# Designing a nanobody against an SRPBCC family protein

The target was an SRPBCC family protein from Chitinolyticbacter.

Target sequence: MTTEAQQSDRIERSIVINASRDKVWRSLTHAETFGTWFGAELAGQVFEPGRRVRGRIAICGFEHVFFDVVVDRIEPQQRFSFHWHPYPVDPKVDYTLEQPTRVEFTLADAPDSATLLKVVESGFDGVPPHRRFEAFRMNNQGWQAQLLNISNYAQQQ

Starting nanobody, numbered sequentially: QVQLQESGGGLVQAGGSLRLSCAASGTGSGIGFMGWYRQAPGKEREFVATISRLGITYYADSVKGRFTISRDNAKNTVYLQMNSLKPEDTAVYYCAVFYFLAGTVSYWGQGTQVTVSS

Predicted starting complex, target first:
């Protein structure tokens, strides 16, 4: 039996990528490269702790939606995290007034020199109740798709 | 796996109306946006309209005021009501489904032809 808080506060997804830890790490932490597999325009941006990084979502018709993060931690080849606002699709809402969620990528070794990439997004308890469930559900499926995107990208490097 | 089935295309006189439908089947519970794109001969596929699960709509400038997008979440079906049609609206119309955070259109339909005669 799961509680409502347990089901809705965090998303956890992982994938084994047939690429070295170094290749996966570069795919995560170079902003333009991140934007290539993620689908955001991040050319000329740099991920640094405390820095805001913002870029338009690359899908035509979504010019009102941005990848918009504040970088939290960068621990080389181990951990990359940032804060953002999940599912920020309503142009009439100022999402910077909400509590952010935190996204954390971690890397570990996997058999045959592959890499286990795990993403955790947490803090959904702080999302306003009227949109919390939808934001969680959308990002849960979205992270599953994005892990495939980075896996495909990194394996081709 | 989501499968998309478009219907409602056809031939219509300028000034006329058509209503397109697209039903999504399969595991559609995570679908954030449904929408329509179109491709005229010799042109790139262009955005027409999208609608979120919450009913938030976005339209290309060329169709605002003439086209209305709507959806029925219980049926995972999106509709495009196209009024005041012009020859410039002639194209293959593609249904599209997105998970918000997926980075690309997640699934495309096969397309339905709309032809507007002068």
């Amino acid at each position: 039996m799961t509680t409502e808080a347990q089901q809705s506060d965090r998303i956890e997804r992982s994938i084994v990528i047939n690429a070295s830890r170094d290749k996966v790490w570069r795919s995560l932490t170079h902003a333009e490269t991140f934007g290539t597999w993620f689908g955001a325009e991040l050319a000329g941006q740099v991920f640094e702790p405390g820095r805001r990084v913002r870029g338009r979502i690359a899908i035509c018709g979504f010019e009102h939606v941005f990848f918009d993060v504040v970088v939290d931690r960068i621990e080389p080849q181990q951990r990359f995290s940032f804060h953002w606002h999940p599912y920020p699709v309503d142009p009439k809402v100022d999402y910077t007034l909400e509590q952010p969620t935190r996204v954390e990528f971690t890397l570990a070794d996997a058999p045959d020199s592959a890499t286990l990439l795990k993403v955790v997004e947490s803090g959904f308890d702080g999302v306003p109740p009227h949109r919390r469930f939808e934001a969680f559900r959308m990002n849960n499926q979205g992270w599953q798709a994005q892990l495939l995107n980075i896996s495909n990208y990194a394996q081709q490097q | 796996q989501v499968q998309l089935q478009e219907s409602g295309g056809g031939l219509v006189q300028a000034g006329g109306s058509l209503r397109l439908s697209c039903a999504a089947s399969g595991t559609g519970s995570g679908i954030g946006f449904m929408g329509w794109y179109r491709q005229a001969p010799g042109k790139e596929r262009e955005f027409v309209a999208t609608i979120s699960r919450l009913g938030i709509t976005y339209y290309a400038d060329s169709v605002k005021g003439r086209f209305t997008i709507s959806r029925d979440n219980a049926k995972n079906t999106v509709y495009l009501q196209m009024n005041s049609l012009k020859p410039e609206d002639t194209a293959v119309y593609y249904c599209a489904v997105f998970y918000f955070l997926a980075g690309t259109v997640s699934y495309w339909g096969q397309g339905t032809q709309v032809t507007v005669s002068s």

All structures were computer models, and the effects on binding were predicted from them rather than measured.

## Arg53Phe

The first candidate replaced Arg53, in the nanobody's CDR2, with phenylalanine. The starting design, which served as the template, had no reliable docking position, so the arginine had no identifiable partners. The change was predicted to be neutral. The model still could not place the nanobody, and the template was kept.

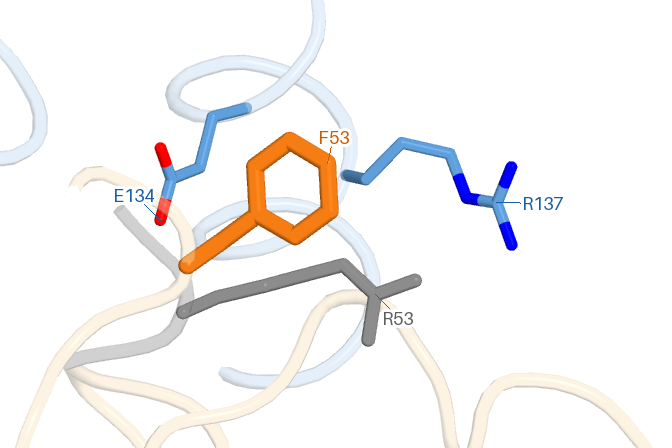
Arg53Phe with target Glu134 and Arg137, showing the old side chain in gray, the new one in orange and target residues in blue. These views use one predicted model apiece and draw its polar contacts as dashes; the discussion ignores those that don't recur across predictions.

## Phe33Lys and Ala102Gln

Phe33 in CDR1 became lysine and Ala102 in CDR3 became glutamine; neither had established contacts. The pair was predicted to impair binding and was dropped. Docking remained uncertain, leaving no structural explanation.

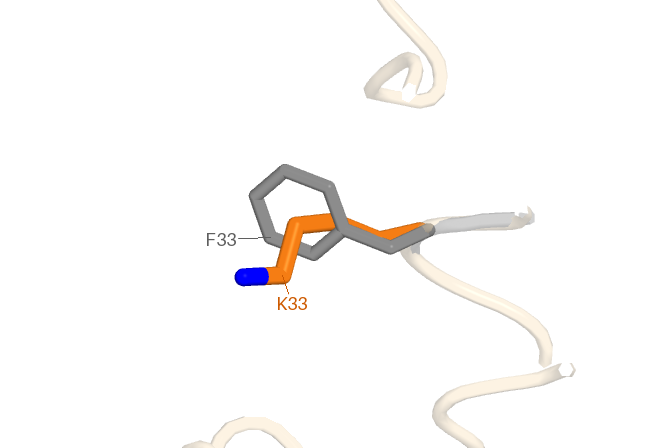
Phe33Lys, with the old binder laid onto the new pose and no target residue close enough to draw.

## Leu54Glu

Leu54 in CDR2, likewise without known partners, became glutamate. Predicted affinity increased greatly, and this candidate became the template. A defined interface appeared, with Glu54 packing against target Tyr87 and hydrogen-bonding to it. That bond, impossible for a leucine side chain, probably helped fix the orientation despite the nearby negative charge of target Glu134.

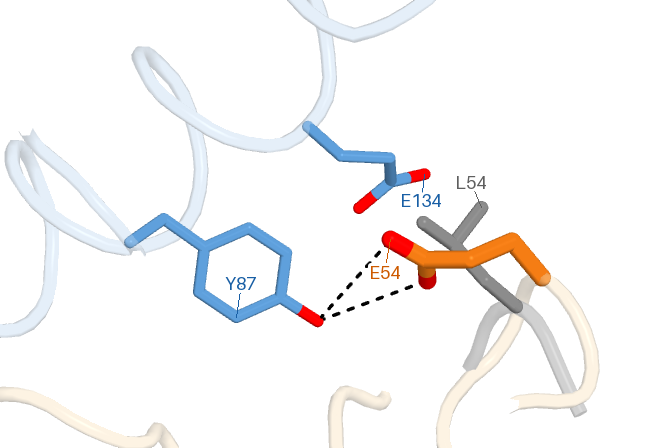
Leu54Glu with target Tyr87 and Glu134.

## Ile31Asp

Ile31 in CDR1, whose backbone hydrogen-bonded to target Arg137, was changed to aspartate. The change was predicted to be beneficial and was carried forward. Asp31 lay against target Arg137 and Gln141 and hydrogen-bonded to the latter, suggesting that a carboxylate suited this polar, positively charged spot. Other contacts also rearranged, with the nanobody's Arg53 now packing against target Arg137.

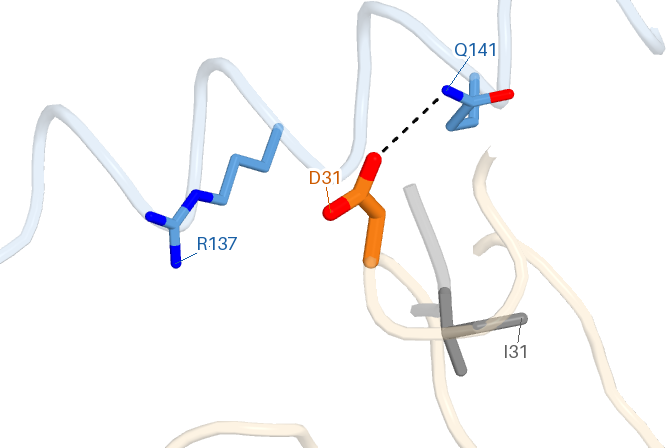
Ile31Asp with target Arg137 and Gln141, the old binder laid onto the new pose.

## Phe33Asp

The nanobody's Phe33, which rested against target Phe62, Tyr87 and Met138, was replaced by aspartate. This was predicted to be highly damaging and was discarded. Asp33 hydrogen-bonded to Tyr87 but lost the other two partners, while the nanobody's Glu54 lost its hold on Tyr87. A small, charged group was probably a poor match for this hydrophobic patch.

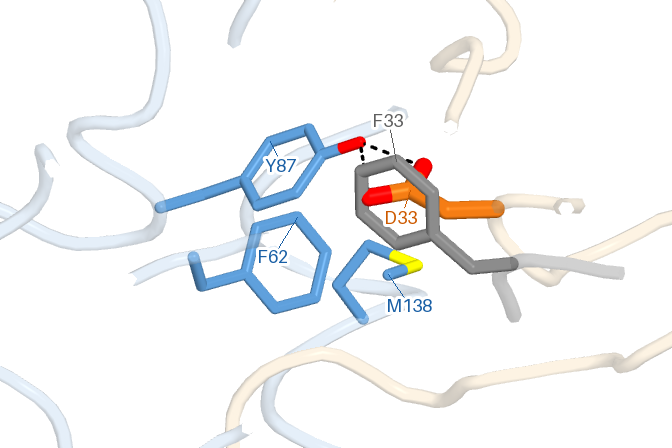
Phe33Asp with target Phe62, Tyr87 and Met138.

## Ile56Met

Ile56 in CDR2 only grazed target Tyr87 and Val89. Replacing it with methionine was predicted to be neutral, so the template stood. Met56 packed against Val89, but two CDR3 contacts disappeared, perhaps offsetting the gain.

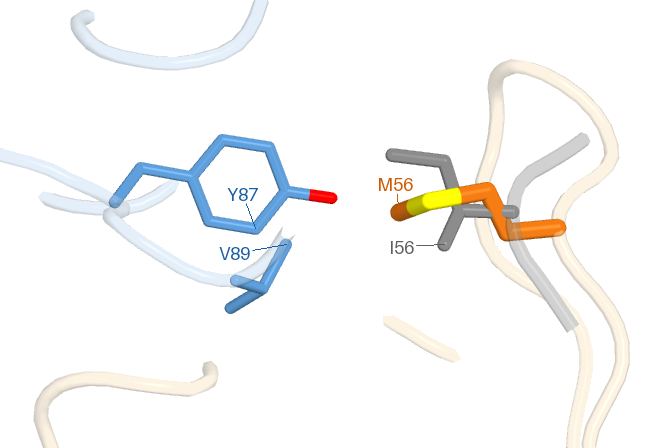
Ile56Met with target Tyr87 and Val89.

## Gly32Asn and Gly103Ser

Gly32 in CDR1, which brushed target Met138, became asparagine. Gly103 in CDR3, lightly touching target Phe38, Gly39, Ile59 and Gln146, became serine. By the model, this candidate was less likely to bind, and it was set aside. Neither new side chain made substantial contact, the nanobody shifted, and its Asp31 lost the bond to target Gln141. Either change might have disturbed the loops.

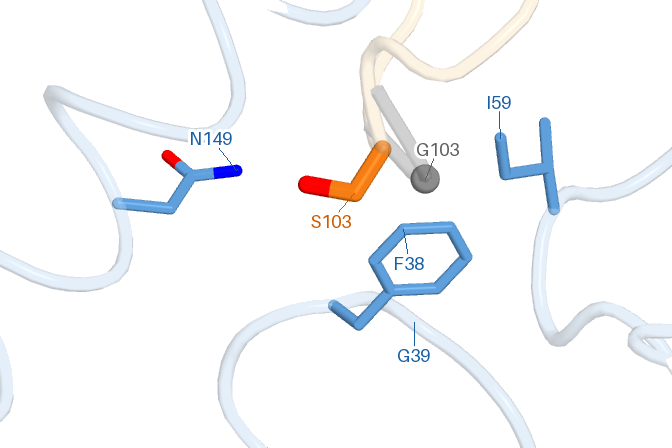
Gly103Ser with target Phe38, Gly39, Ile59 and Asn149.

## Leu101Ile

Leu101 in CDR3 packed against target Phe38, Trp84, Asn139, Gly142 and Trp143, and its backbone hydrogen-bonded to target Gln146. Isoleucine here was predicted to be tolerated, without displacing the template. It kept every contact except Phe38, so leucine's exact shape appeared unnecessary.

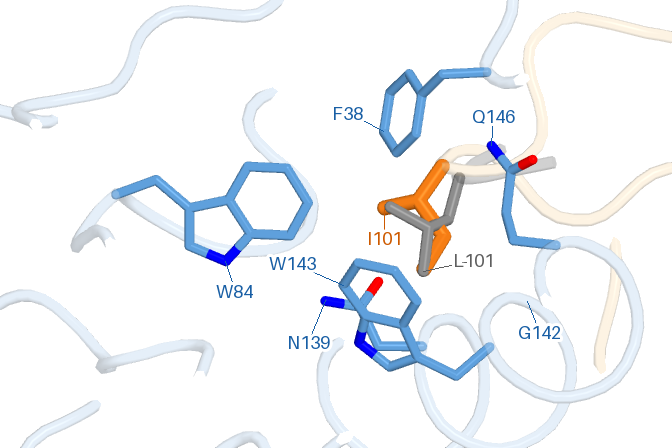
Leu101Ile with target Phe38, Trp84, Asn139, Gly142, Trp143 and Gln146.

## Gly103Ala

The nanobody's Gly103, at the fringe of target Phe38, Gly39, Ile59 and Gln146, became alanine. Predicted affinity was essentially unchanged, and glycine stayed. Alanine made the same faint contacts, suggesting that its methyl group fitted but added little.

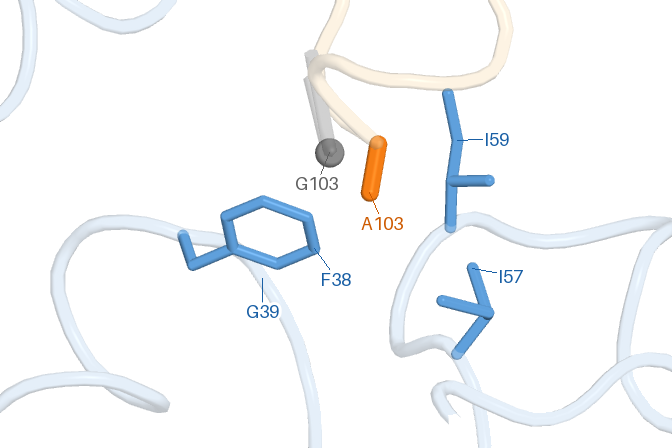
Gly103Ala with target Phe38, Gly39, Ile57 and Ile59.

## Ala102Leu and Thr104Tyr

In CDR3, Ala102 became leucine and Thr104 became tyrosine. The alanine's backbone had hydrogen-bonded to target Gln146 and Asn149, while the threonine had skimmed target Ile59 and Asn149. The combination was predicted to be deleterious and was not retained. Leu102 packed against target Ala145, but both backbone bonds were gone, and Tyr104 found no consistent partner. Added bulk at either position may have pushed the loop away from the target helix.

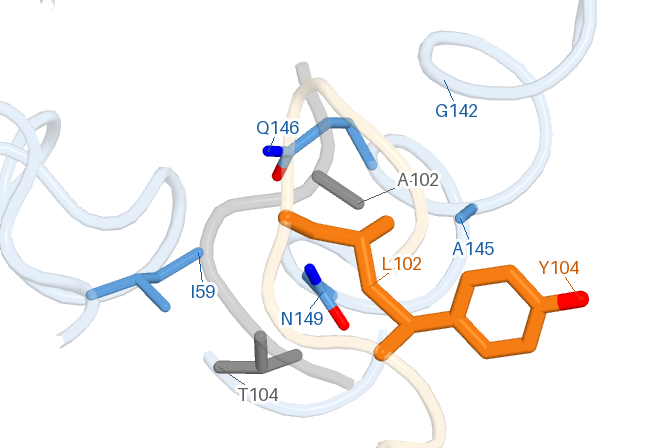
Ala102Leu and Thr104Tyr with target Ile59, Gly142, Ala145, Gln146 and Asn149.

## Arg53Gln

In the template, the nanobody's Arg53 formed a salt bridge with target Glu134 and lay against target Arg137, despite their like charges. Changing it to glutamine sharply decreased predicted affinity, so arginine remained. Gln53 hydrogen-bonded to Arg137 but no longer reached Glu134. The salt bridge apparently outweighed any repulsion; the earlier neutral phenylalanine had been tested before a defined interface existed.

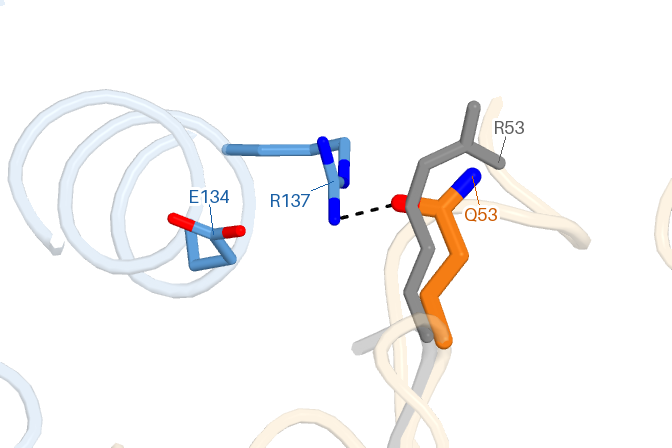
Arg53Gln with target Glu134 and Arg137.

## Phe33Tyr

Tyrosine replaced the nanobody's Phe33, adding a hydroxyl to the ring that contacted target Phe62, Tyr87 and Met138. This was predicted to impair binding severely and was rejected. Tyr33 still packed against Phe62 and Met138, and exchanged packing on Tyr87 for a hydrogen bond. The contacts hardly explained so large a penalty, although, as with aspartate, burying a polar group here may have been costly.

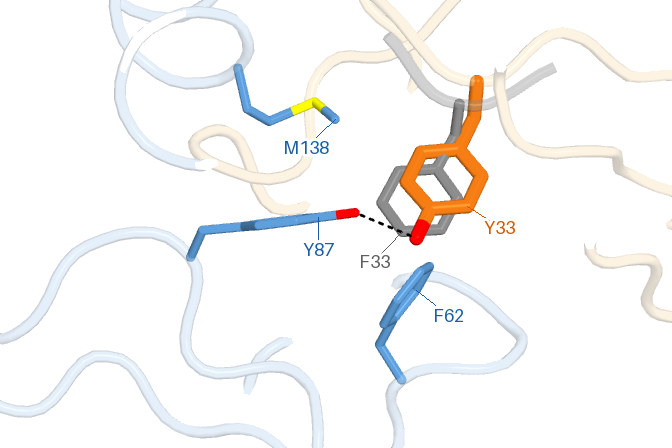
Phe33Tyr with target Phe62, Tyr87 and Met138.

## Arg53Asn

The nanobody's Arg53, paired with target Glu134 and adjacent to target Arg137, was next changed to asparagine. Predicted affinity decreased, and the template was kept. Like glutamine, Asn53 hydrogen-bonded to Arg137 and gave up the salt bridge. New backbone bonds, from nanobody Gly30 to target Arg137 and nanobody Gly103 to target Ile59, may have softened the loss.

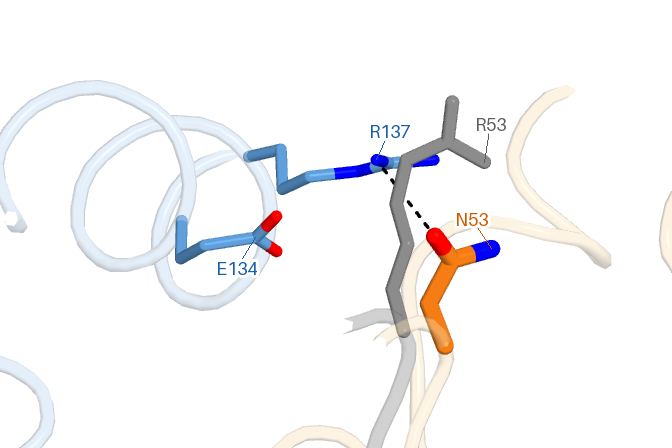
Arg53Asn with target Glu134 and Arg137.

## Leu101Glu and Gly103Pro

In CDR3, Leu101, seated by target Trp84, Asn139 and Trp143, became glutamate, and the loosely contacting Gly103 became proline. Together they were predicted to be neutral and were not adopted. Glu101 hydrogen-bonded to Asn139 but lost target Phe38, Gly142 and Trp143, while Pro103 packed against target Phe38, Gly39, Ile57 and Ile59. Gains and losses may have balanced.

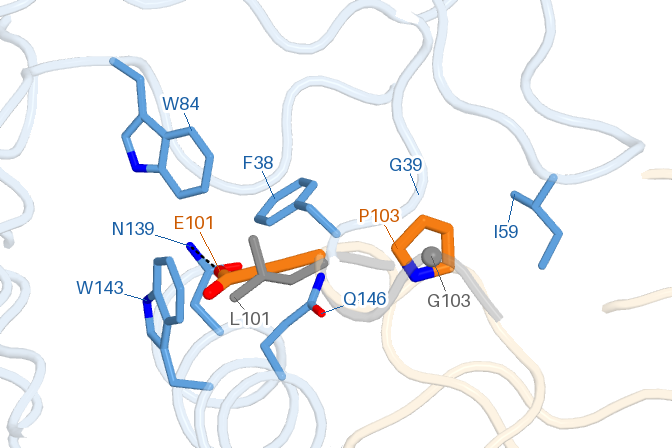
Leu101Glu and Gly103Pro with target Phe38, Gly39, Ile59, Trp84, Asn139, Trp143 and Gln146.

## Gly32Leu and Phe100Ile

The nanobody's Gly32, just touching target Met138, became leucine. Phe100 in CDR3, which contacted target Ile57, Phe62, Val65, Tyr87, Pro88, Val89 and Met138, became isoleucine. The pair was predicted to be damaging and was dropped. Ile100 retained only Phe62, Tyr87 and Val89, and Leu32 gained nothing. As in the other candidate that replaced Gly32, nanobody Asp31 lost its bond to target Gln141, hinting that CDR1 needed glycine's flexibility, though neither change was tested alone.

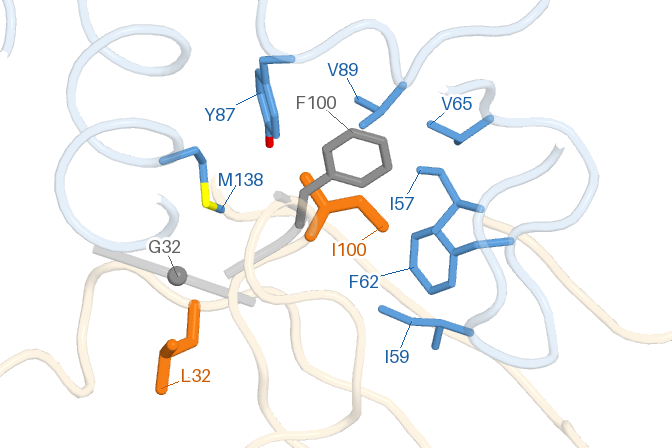
Phe100Ile and Gly32Leu with target Ile57, Ile59, Phe62, Val65, Tyr87, Val89 and Met138.

## Phe100Leu and Leu101Asn

In CDR3, Phe100, with its broad contacts around target Phe62 and Tyr87, became leucine, and Leu101, beside target Trp84 and Asn139, became asparagine. The pair was predicted to be advantageous, and this candidate became the template. Leu100 kept the same partners as isoleucine had, so reduced packing there could hardly explain the preceding result alone. Asn101 hydrogen-bonded to the backbone of Asn139 and preserved its own backbone bond to target Gln146. Nanobody Phe33 and Ile56 gained packing on target Val89, as did framework Tyr37 on target Cys60. The new bond and this resettling may both have helped, but credit could not be divided between the changes.

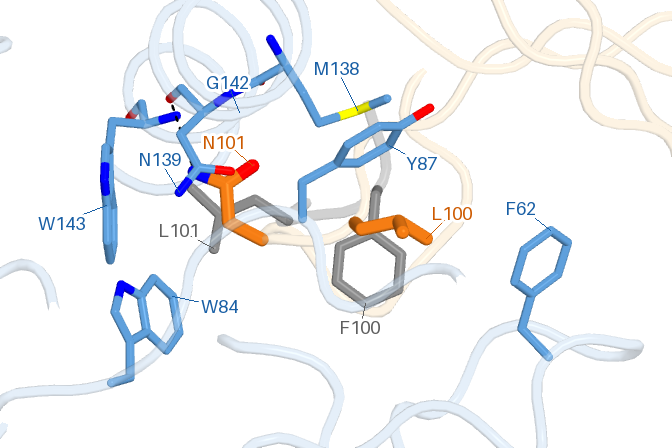
Leu101Asn and Phe100Leu with target Phe62, Trp84, Tyr87, Met138, Asn139, Gly142 and Trp143.

## The resulting design

The best design combined Ile31Asp, Leu54Glu, Phe100Leu and Leu101Asn. It had a confidently modelled interface and, by the model, was far more likely to bind than the starting nanobody.

Final sequence: QVQLQESGGGLVQAGGSLRLSCAASGTGSGDGFMGWYRQAPGKEREFVATISREGITYYADSVKGRFTISRDNAKNTVYLQMNSLKPEDTAVYYCAVFYLNAGTVSYWGQGTQVTVSS

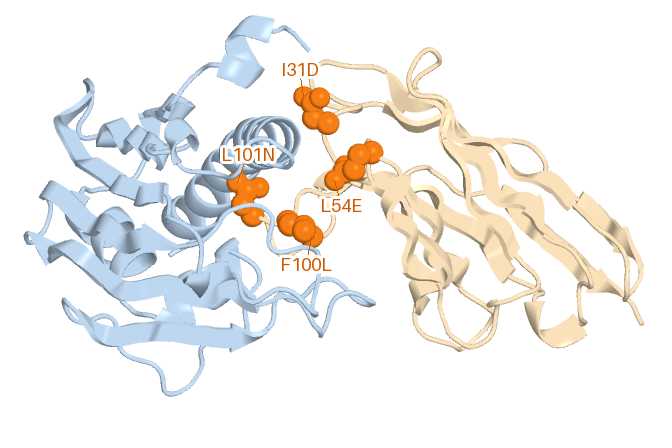
The final complex, with the target in pale blue, the binder in pale orange and side chains that differ from the start as orange spheres.

## What the target wanted from a binder

The predictions favored a nonpolar center with well-matched polar groups around it. Binder Phe33 and Leu100 covered target Phe62, Tyr87 and Val89, supported by Ile56, Tyr58 and Phe98 of the binder. Around them, the model preferred Glu54 bonding to target Tyr87, Arg53 pairing with target Glu134, and Asp31, which in the final complex formed a salt bridge with target Arg137 and a hydrogen bond to target Gln141.

Binder position 101 accepted varied side chains, with asparagine favored alongside Leu100, and always kept its backbone bond to target Gln146. Binder Gly103 ended up bonding to the backbone of target Phe38, Ala58 and Ile59.

The clearest things to avoid, by the model, were polar groups at binder position 33, even a single hydroxyl, and neutral amides in place of Arg53. Replacing Gly32 or enlarging residues 102 and 104 was also disfavored, though only paired changes supported that advice.